The target was proteasome assembly chaperone 3 from the leotiomyceta fungi, possibly a single domain of it, and the binder was a 126-residue nanobody.

Target sequence: MASAIQGHGSSSTPIEVSFPLPKAPQTNIHMQLRNNGTSLLLFLTTTTPESASSTPLGSFVYSMPNKSSPSNPYSTPLYTHSANLDFTTRLSKVLARKMNKPVYVGNSISFASAGMGGTVEEEMEGFRRIVEVVTGLAEKDKELANQ

Starting nanobody: QVQLVESGGGLVQAGGSLRLSCAASGRTVIIYSIGWFRQAQGKEREFVATINLIVPSTYYTNSVKGRFTISRDDATNTVYLQMNSLKPEDTAIYYCAANVNGKLPPPTDESDYNYWGQGTQVTVSS

Predicted structure:
């Protein structure tokens, strides 16, 4: 069933990127991004040299643009983990607005296990970097489609 | 599969300028960074400059800082290396190279670059 459609000849894979967490360079954010045209699917986790003990299941949030109130995208949590739900919700809303399409964000990042224990600055810089990377990747992905 | 073609090399007097271009074709994958490397006769290839194409950032080897500028043209997906105040020691074959491994910030090690151009000769006369 999983391979019923042209899956064997397809070279389509999620985009995978890794980058160090700002302010905690021993910890990497691993990002997996899939653009299916009508929506964006983003998964995030932190990895360390001890990544065998990776973080538990995180939050999964759906957000979409709100034409009536563009600064307030619609958001619906699909699976919640209290420690990271707020971050995941805010990220999905920002991305839905910036990308002007529905966005699913699954987030297992653990800032508490990062270098300084998850300071506000570490979270803010991580958030900003994730948005920069997603928007940059989406731009390049569009350019590939248009060539 | 990515093919890279350098252009803009040539002979120039010391103190002069050249602009090298790196054009990518056959792009079926995202290019994360474009780097310039150079190899003088009898020497190992060395890093010159690199630019991240996802989140703009640049890095230069110390001997070219302030003289060389790496940039991109968003419309044509071409990366340029503007080389000013050229010196005889800048004489080399210049290669552009592409990283497709999703590493940020842009790497300076040639082993992190997956695709390479054929090179363009830059000769700076005294």
């Amino acid at each position: 069933m999983a391979s019923a459609i042209q899956g064997h000849g397809s070279s389509s894979t999620p985009i995978e990127v890794s980058f160090p967490l700002p302010k905690a360079p021993q910890t990497n954010i691993h990002m997996q991004l899939r653009n299916n045209g009508t929506s964006l699917l983003l998964f995030l986790t932190t990895t360390t040299p001890e990544s065998a003990s990776s973080t538990p299941l995180g939050s999964f949030v759906y957000s979409m643009p709100n034409k009536s109130s563009p600064s307030n995208p619609y958001s619906t949590p699909l699976y919640t983990h209290s420690a990271n739900l707020d971050f995941t919700t805010r990220l999905s809303k920002v991305l839905a607005r910036k990308m002007n399409k529905p966005v699913y964000v699954g987030n297992s990042i653990s800032f508490a296990s990062a270098g300084m224990g998850g300071t506000v600055e570490e979270e803010m810089e991580g958030f900003r970097r994730i948005v920069e990377v997603v928007t940059g990747l989406a731009e390049k992905d569009k350019e590939l489609a248009n060539q | 599969q990515v093919q890279l073609v350098e252009s803009g090399g040539g002979l120039v007097q010391a103190g002069g300028s050249l602009r090298l271009s790196c054009a990518a074709s056959g792009r079926t994958v995202i290019i994360y960074s474009i780097g310039w490397f150079r190899q003088a006769q009898g020497k190992e290839r060395e890093f010159v400059a690199t630019i991240n194409l996802i989140v703009p950032s640049t890095y230069y080897t110390n001997s070219v800082k302030g003289r060389f500028t790496i940039s991109r043209d968003d419309a044509t997906n071409t990366v340029y290396l503007q080389m000013n105040s050229l010196k005889p020691e800048d004489t080399a074959i210049y290669y552009c190279a592409a990283n497709v491994n999703g590493k940020l910030p842009p790497p300076t090690d040639e082993s992190d670059y997956n695709y390479w151009g054929q090179g363009t000769q830059v000769t700076v006369s005294s």

The site lay where a target strand, I15 to P20, ran beside a helical stretch spanning R129 to L144. Hydrophobic I15, V17, F19, V133 and L137 sat among charged neighbors such as R129, E132, K140 and D141. Numbering is sequential along each chain, not by an antibody scheme. All structures and binding outcomes here were computed predictions, not assay measurements. Each design was compared with its parent, the best sequence up to that point, and every edit was to the nanobody.

With V29F, Y32R and G102K, the first design was predicted to fall far behind the parent as a binder. In CDR1, V29 had only grazed target L144, while Y32 had rested against V17 and L137. In CDR3, G102 had made a backbone-to-backbone hydrogen bond with target S18. The variant had no reliable pose, so its contacts could not be read. Arginine at 32 would bring charge onto a hydrophobic surface, one plausible cause among the three edits.

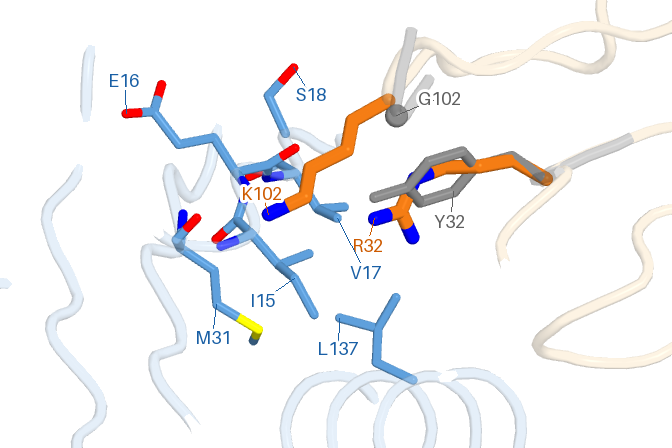
Y32R and G102K overlaid on the parent pose near target V17, S18 and L137, with old side chains gray, new ones orange and target residues blue. Throughout, dashed lines are the polar contacts of just the one model drawn; a bond that most other predictions lack is treated as absent in the text.

Grafting I30T, Y32N and I54V onto the parent greatly loosened its predicted grip. Binder I30 had lain against target I15 and K140, and I54, in CDR2, against G136, L137 and K140. The edits shrank these side chains and the ring at 32, and two added polar groups. No pose could be trusted, but lost hydrophobic coverage was a reasonable inference.

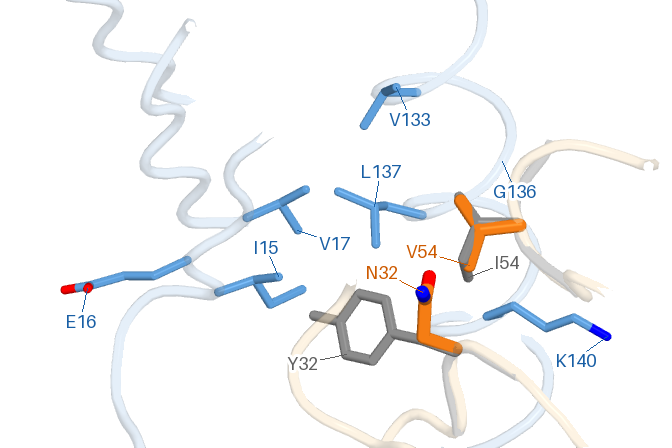
I54V and Y32N overlaid on the parent pose, with target V17, G136, L137 and K140.

For the V29N, L53Q and V55N variant, computed binding strength dropped sharply, and its placement was uncertain. Binder V29 and L53 had merely brushed target L144 and K140, respectively, whereas V55 had sat against E132 and V133. Amides are costly to bury without hydrogen-bond partners, which may have mattered most at 55.

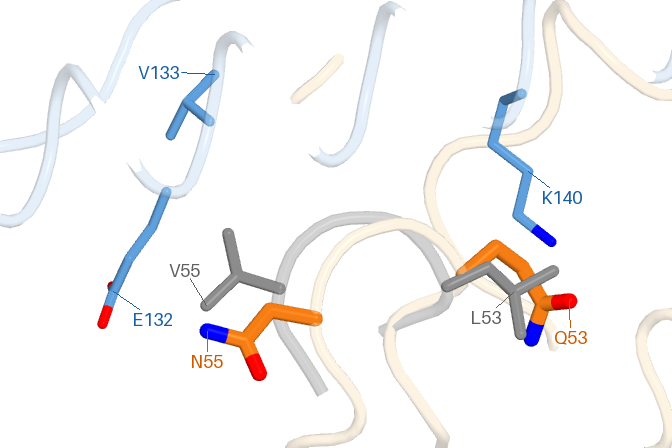
V55N and L53Q overlaid on the parent pose beside target E132, V133 and K140.

The design carrying I30E, L53Y and K103Y showed a large loss in predicted affinity. Binder L53 and K103 had been peripheral, the latter skimming target S18. Glutamate at 30 might in principle pair with target K140, but it would also put a charge against I15. With no dependable pose, neither possibility could be checked.

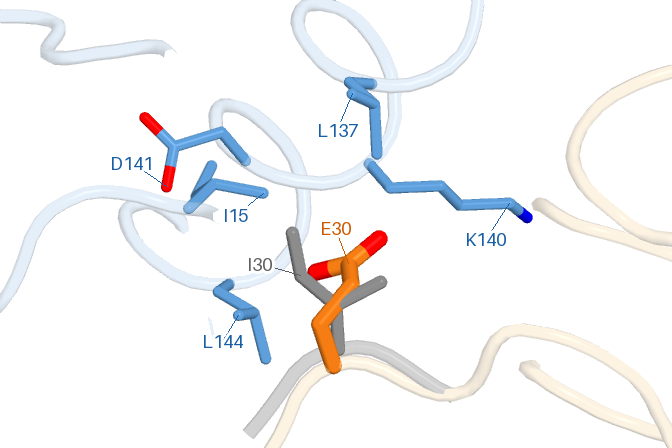
I30E overlaid on the parent pose among target I15, L137, K140 and D141.

Given I30K, Y32M and G102S, the parent was expected to remain much the better binder. Lysine at 30 would face the like charge of target K140, methionine would take the flat ring off V17 and L137, and serine would restrict the backbone that bonded to S18. The model did not settle on a pose, leaving all three as suspects.

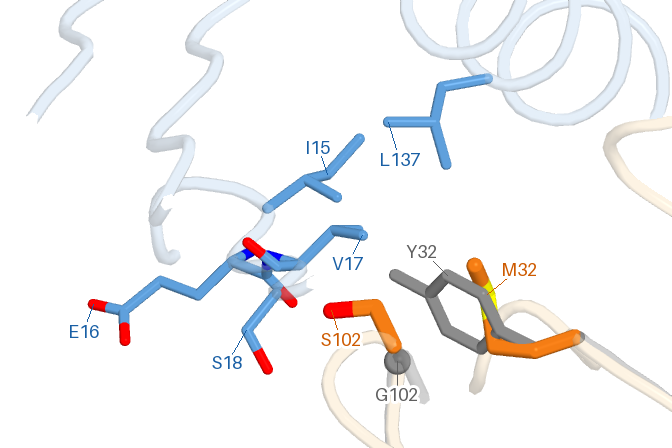
G102S and Y32M overlaid on the parent pose, with target V17, S18 and L137.

Introducing I54F, G102R and P105M weakened the modelled hold severely and left the docking unresolved. Binder I54 had sat over target G136, where the absence of a side chain lets a partner come close to the helix, and a phenyl ring may have fitted poorly there. In CDR3, the edits replaced both the flexible glycine at target S18 and the rigid proline against P20.

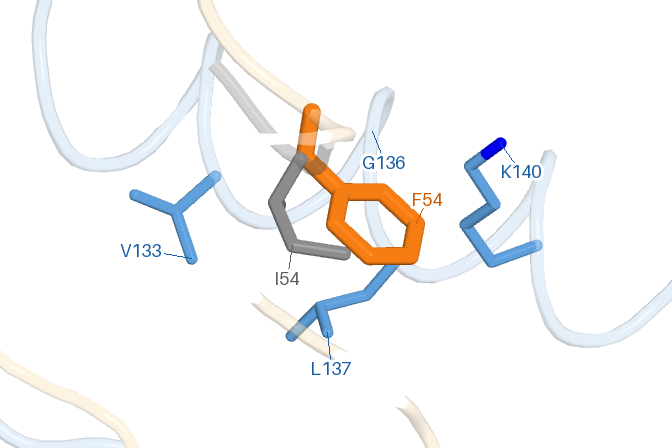
I54F overlaid on the parent pose next to target V133, G136, L137 and K140.

With R27H, G102A and L104T, predicted binding weakened. Binder R27, in CDR1, had only fringed target L144 and Q147, but L104 had reached V17, F19 and V133, bridging strand and helix. Shorter, more polar threonine would probably span that gap less well. No credible pose emerged, and the accompanying alanine could also have contributed.

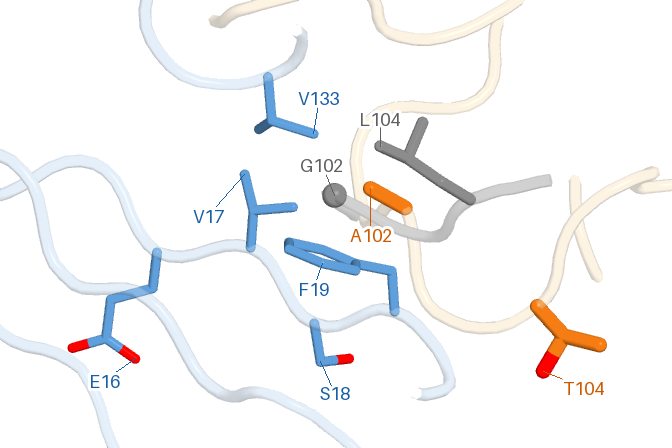
L104T and G102A overlaid on the parent pose, with target V17, S18, F19 and V133.

Combining V29I, Y32M and L104P brought a steep fall in computed affinity, with no secure placement. Although the new residues were all nonpolar, they gave up the ring on target V17 and L137 and the leucine's reach toward F19 and V133. Proline also lacks a backbone NH and could have distorted CDR3 along the target strand. Hydrophobicity alone seemed insufficient.

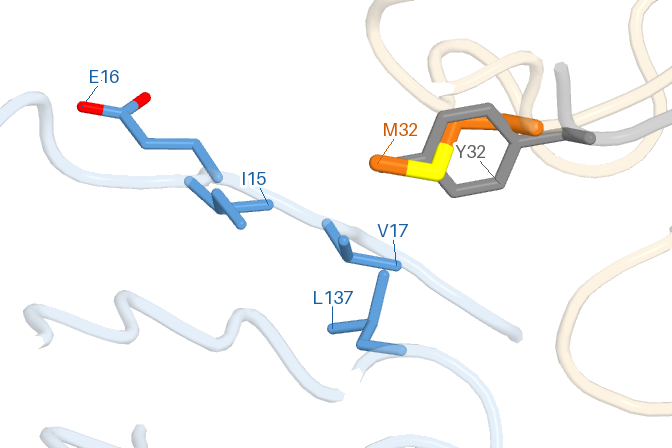
Y32M near target I15, E16, V17 and L137.

A design with Y32H, I54N and K103G was predicted to be far outperformed by the parent. Binder Y32 and I54 had both covered target L137, and their replacements were more polar, even though histidine kept a ring. Glycine at 103 may also have slackened CDR3. These remained inferences, since the pose was unreliable.

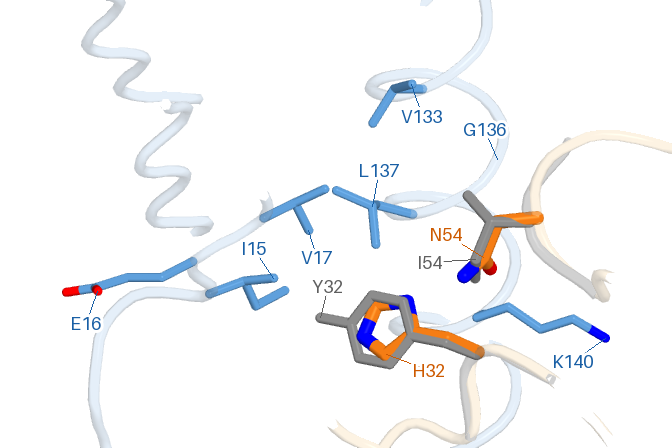
I54N and Y32H overlaid on the parent pose around target V17, G136, L137 and K140.

Adding R27Y, V29L and Y32K left the modelled grip much looser and the binding geometry undetermined. The first two edits altered marginal contacts near target L144. Lysine at 32, like arginine earlier, would set a charge against V17 and L137, making it the likeliest cause, though it was not tested alone.

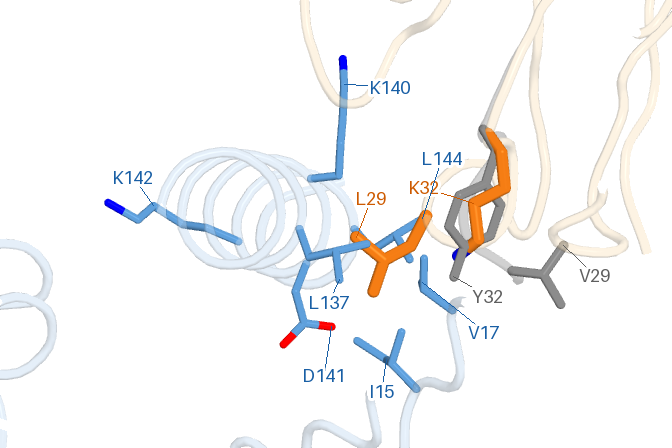
Y32K and V29L overlaid on the parent pose, with target V17, L137, K140 and L144.

For I30V, Y32M and L53F together, the expected strength of binding shrank. Valine offered less side chain to target I15 and K140, methionine again replaced the ring, and phenylalanine enlarged a residue that had hardly met K140. The decline was milder than in the other Y32M designs, but without a trustworthy pose the contacts could not say why.

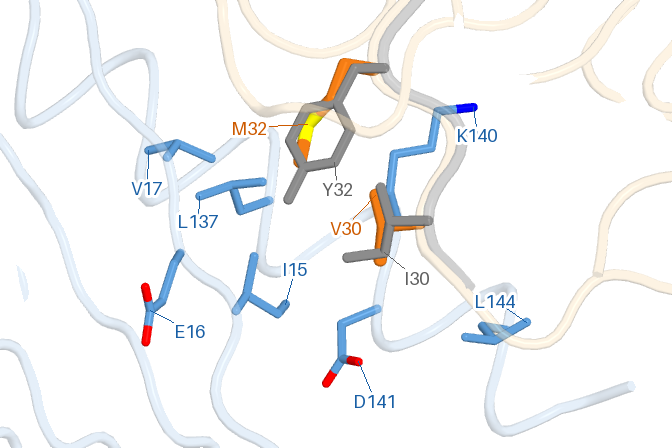
Y32M and I30V beside target I15, V17, L137 and K140.

The L53I, I54T and L104F variant suffered a large loss of predicted affinity and could not be placed with confidence. Threonine kept the branching of binder I54 but brought a hydroxyl toward target G136 and L137. Phenylalanine kept position 104 hydrophobic but may have been the wrong shape for the space between V17, F19 and V133.

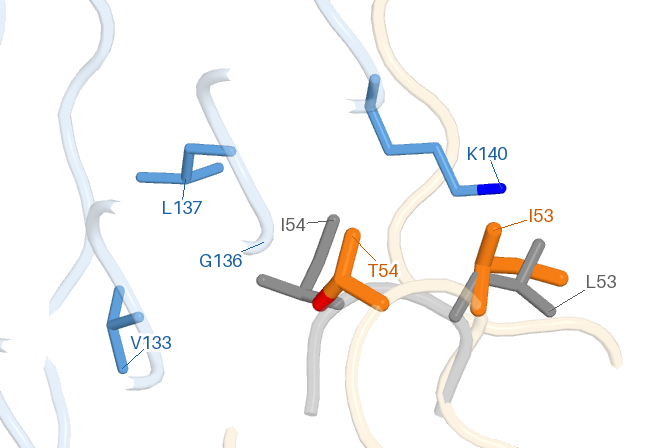
I54T and L53I overlaid on the parent pose against target V133, G136, L137 and K140.

Against I30W, L53E and V55L, the parent stayed the stronger predicted binder by a wide margin. Tryptophan and leucine added bulk where the parent already met target I15 and K140, and E132 and V133, respectively. Crowding was a possible explanation, though no firm pose confirmed it. Any attraction between the new glutamate and target K140 did not rescue the design.

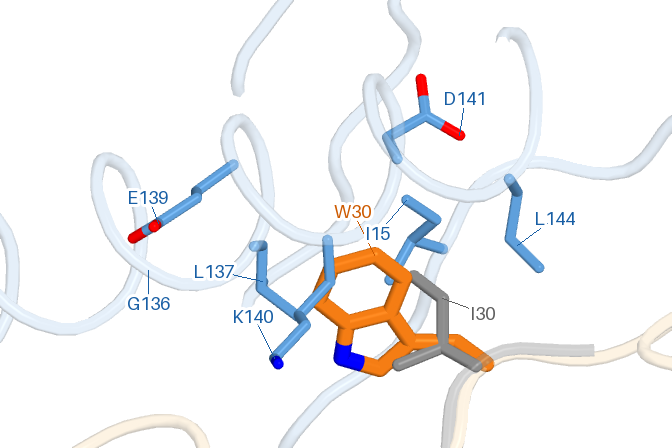
I30W overlaid on the parent pose, with target I15, L137, K140 and D141.

Grafting on I30L, Y32F and P105Y improved the predicted grip. Binder L30 kept the contacts with target I15 and K140. F32 stayed on V17 and L137 and also reached I15, while Y105 took over the proline's contact with P20. Keeping the ring at 32 while shedding its hydroxyl plausibly suited that nonpolar patch, although no edit could be credited alone. This design became the parent.

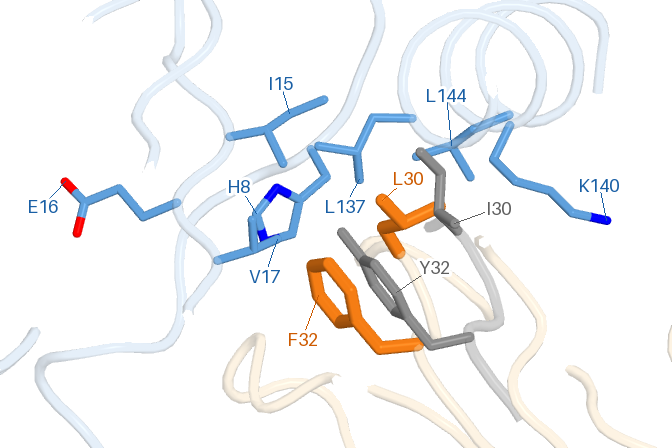
Y32F and I30L with target I15, V17, L137 and K140.

With L30I, V100T and P107V, computed binding strength grew substantially. The restored I30 met target D141 as well as I15 and K140. Positions 100 and 107, both in CDR3, had no stable target contact before or after. Elsewhere, binder I54 gained contact with target V133, and Y105 formed a hydrogen bond to R129. The CDR3 edits may have reshaped the loop, but their effect could not be separated from the reversion at 30. All three were carried forward into the new parent.

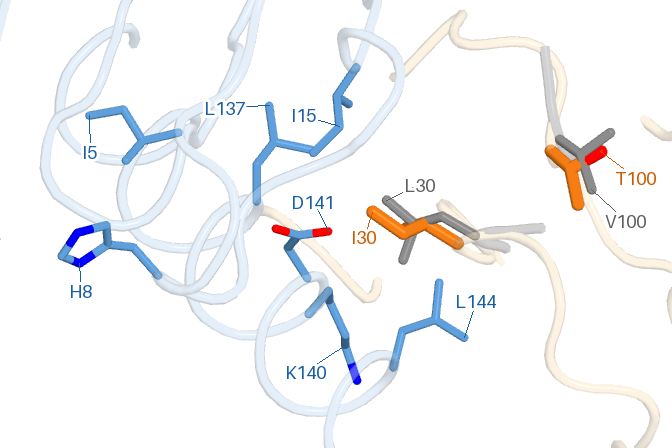
L30I and V100T, with target I15, L137, K140 and D141.

The G102L, L104D and Y105L design lost heavily in predicted affinity and had no convincing pose. In this parent, G102 and L104 both made backbone hydrogen bonds with target S18. Y105 lay against F19 and P20 and hydrogen-bonded to R129 and the P20 backbone. Leucine at 105 could not offer a tyrosine's hydroxyl, aspartate would put charge among target V17, F19 and V133, and leucine at 102 may have hindered the backbone pairing.

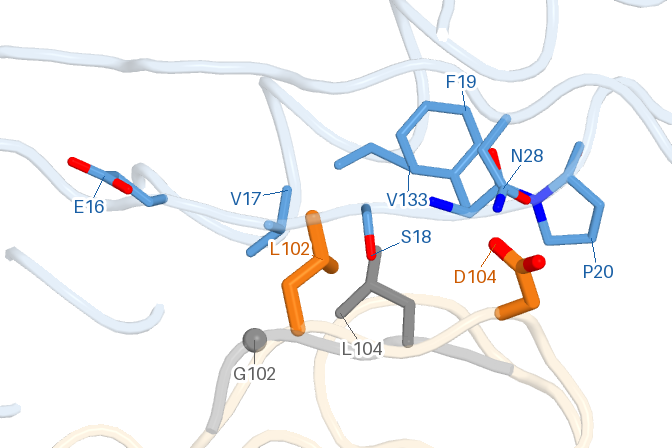
L104D and G102L overlaid on the parent pose along target V17, S18, F19 and V133.

With V29F, Y105F and P106V, the parent was predicted to remain the better binder. F29 made fuller contact with target L144 and a backbone hydrogen bond to K140, but neighboring I30 lost I15, K140 and D141. F105 lay against target F19 and R129 without the tyrosine's hydrogen bonds or its P20 contact. V106 only skimmed P20, where proline had sat firmly. The gains at the edge apparently did not repay these losses.

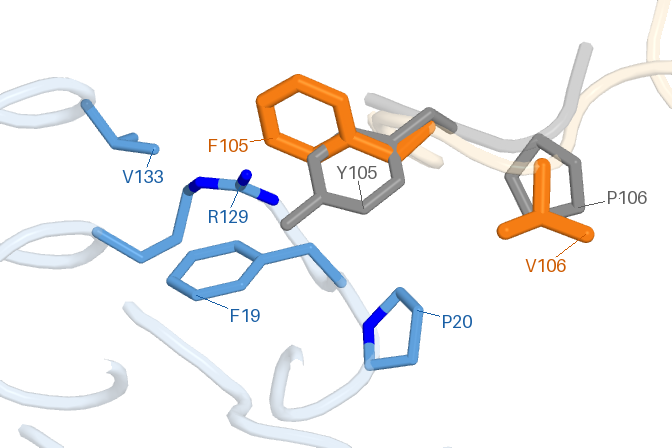
Y105F and P106V near target F19, P20, R129 and V133.

The best design overall was the one produced by L30I, V100T and P107V. It differed from the start by Y32F, V100T, P105Y and P107V, and was predicted to bind far better, with a confidently modelled interface.

Final nanobody: QVQLVESGGGLVQAGGSLRLSCAASGRTVIIFSIGWFRQAQGKEREFVATINLIVPSTYYTNSVKGRFTISRDDATNTVYLQMNSLKPEDTAIYYCAANTNGKLYPVTDESDYNYWGQGTQVTVSS

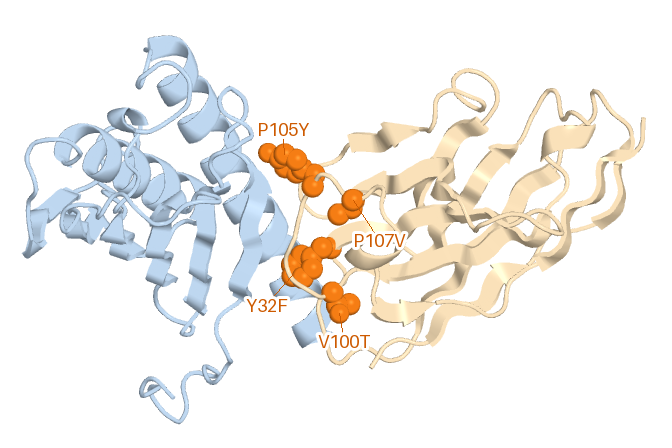
The whole final complex, with the target pale blue, the binder pale orange and side chains that differ from the start as orange spheres.

The predictions favored closely fitting hydrophobic side chains across the strand and helix: binder I30 on target I15, K140 and D141; F32 on I15, V17 and L137; I54 and V55 along E132 to K140; and L104 on V17, F19 and V133. Along the strand they favored G102 and L104 pairing with the S18 backbone, P106 against P20, and tyrosine at 105, which combined a ring for F19 and P20 with hydrogen bonds to R129 and the P20 backbone. T100 and V107 belonged to the favored set without steady contacts of their own. Binder R72 and D74 sat near like charges on target K140 and E143, and neither was tested.

The predictions argued against charged or polar replacements at 30, 32, 54, 55 and 104, size changes at those positions beyond the lost hydroxyl at 32, any side chain at 102, and giving up the tyrosine at 105. Because edits always came in threes, these preferences applied to combinations and remained inferences for any single position.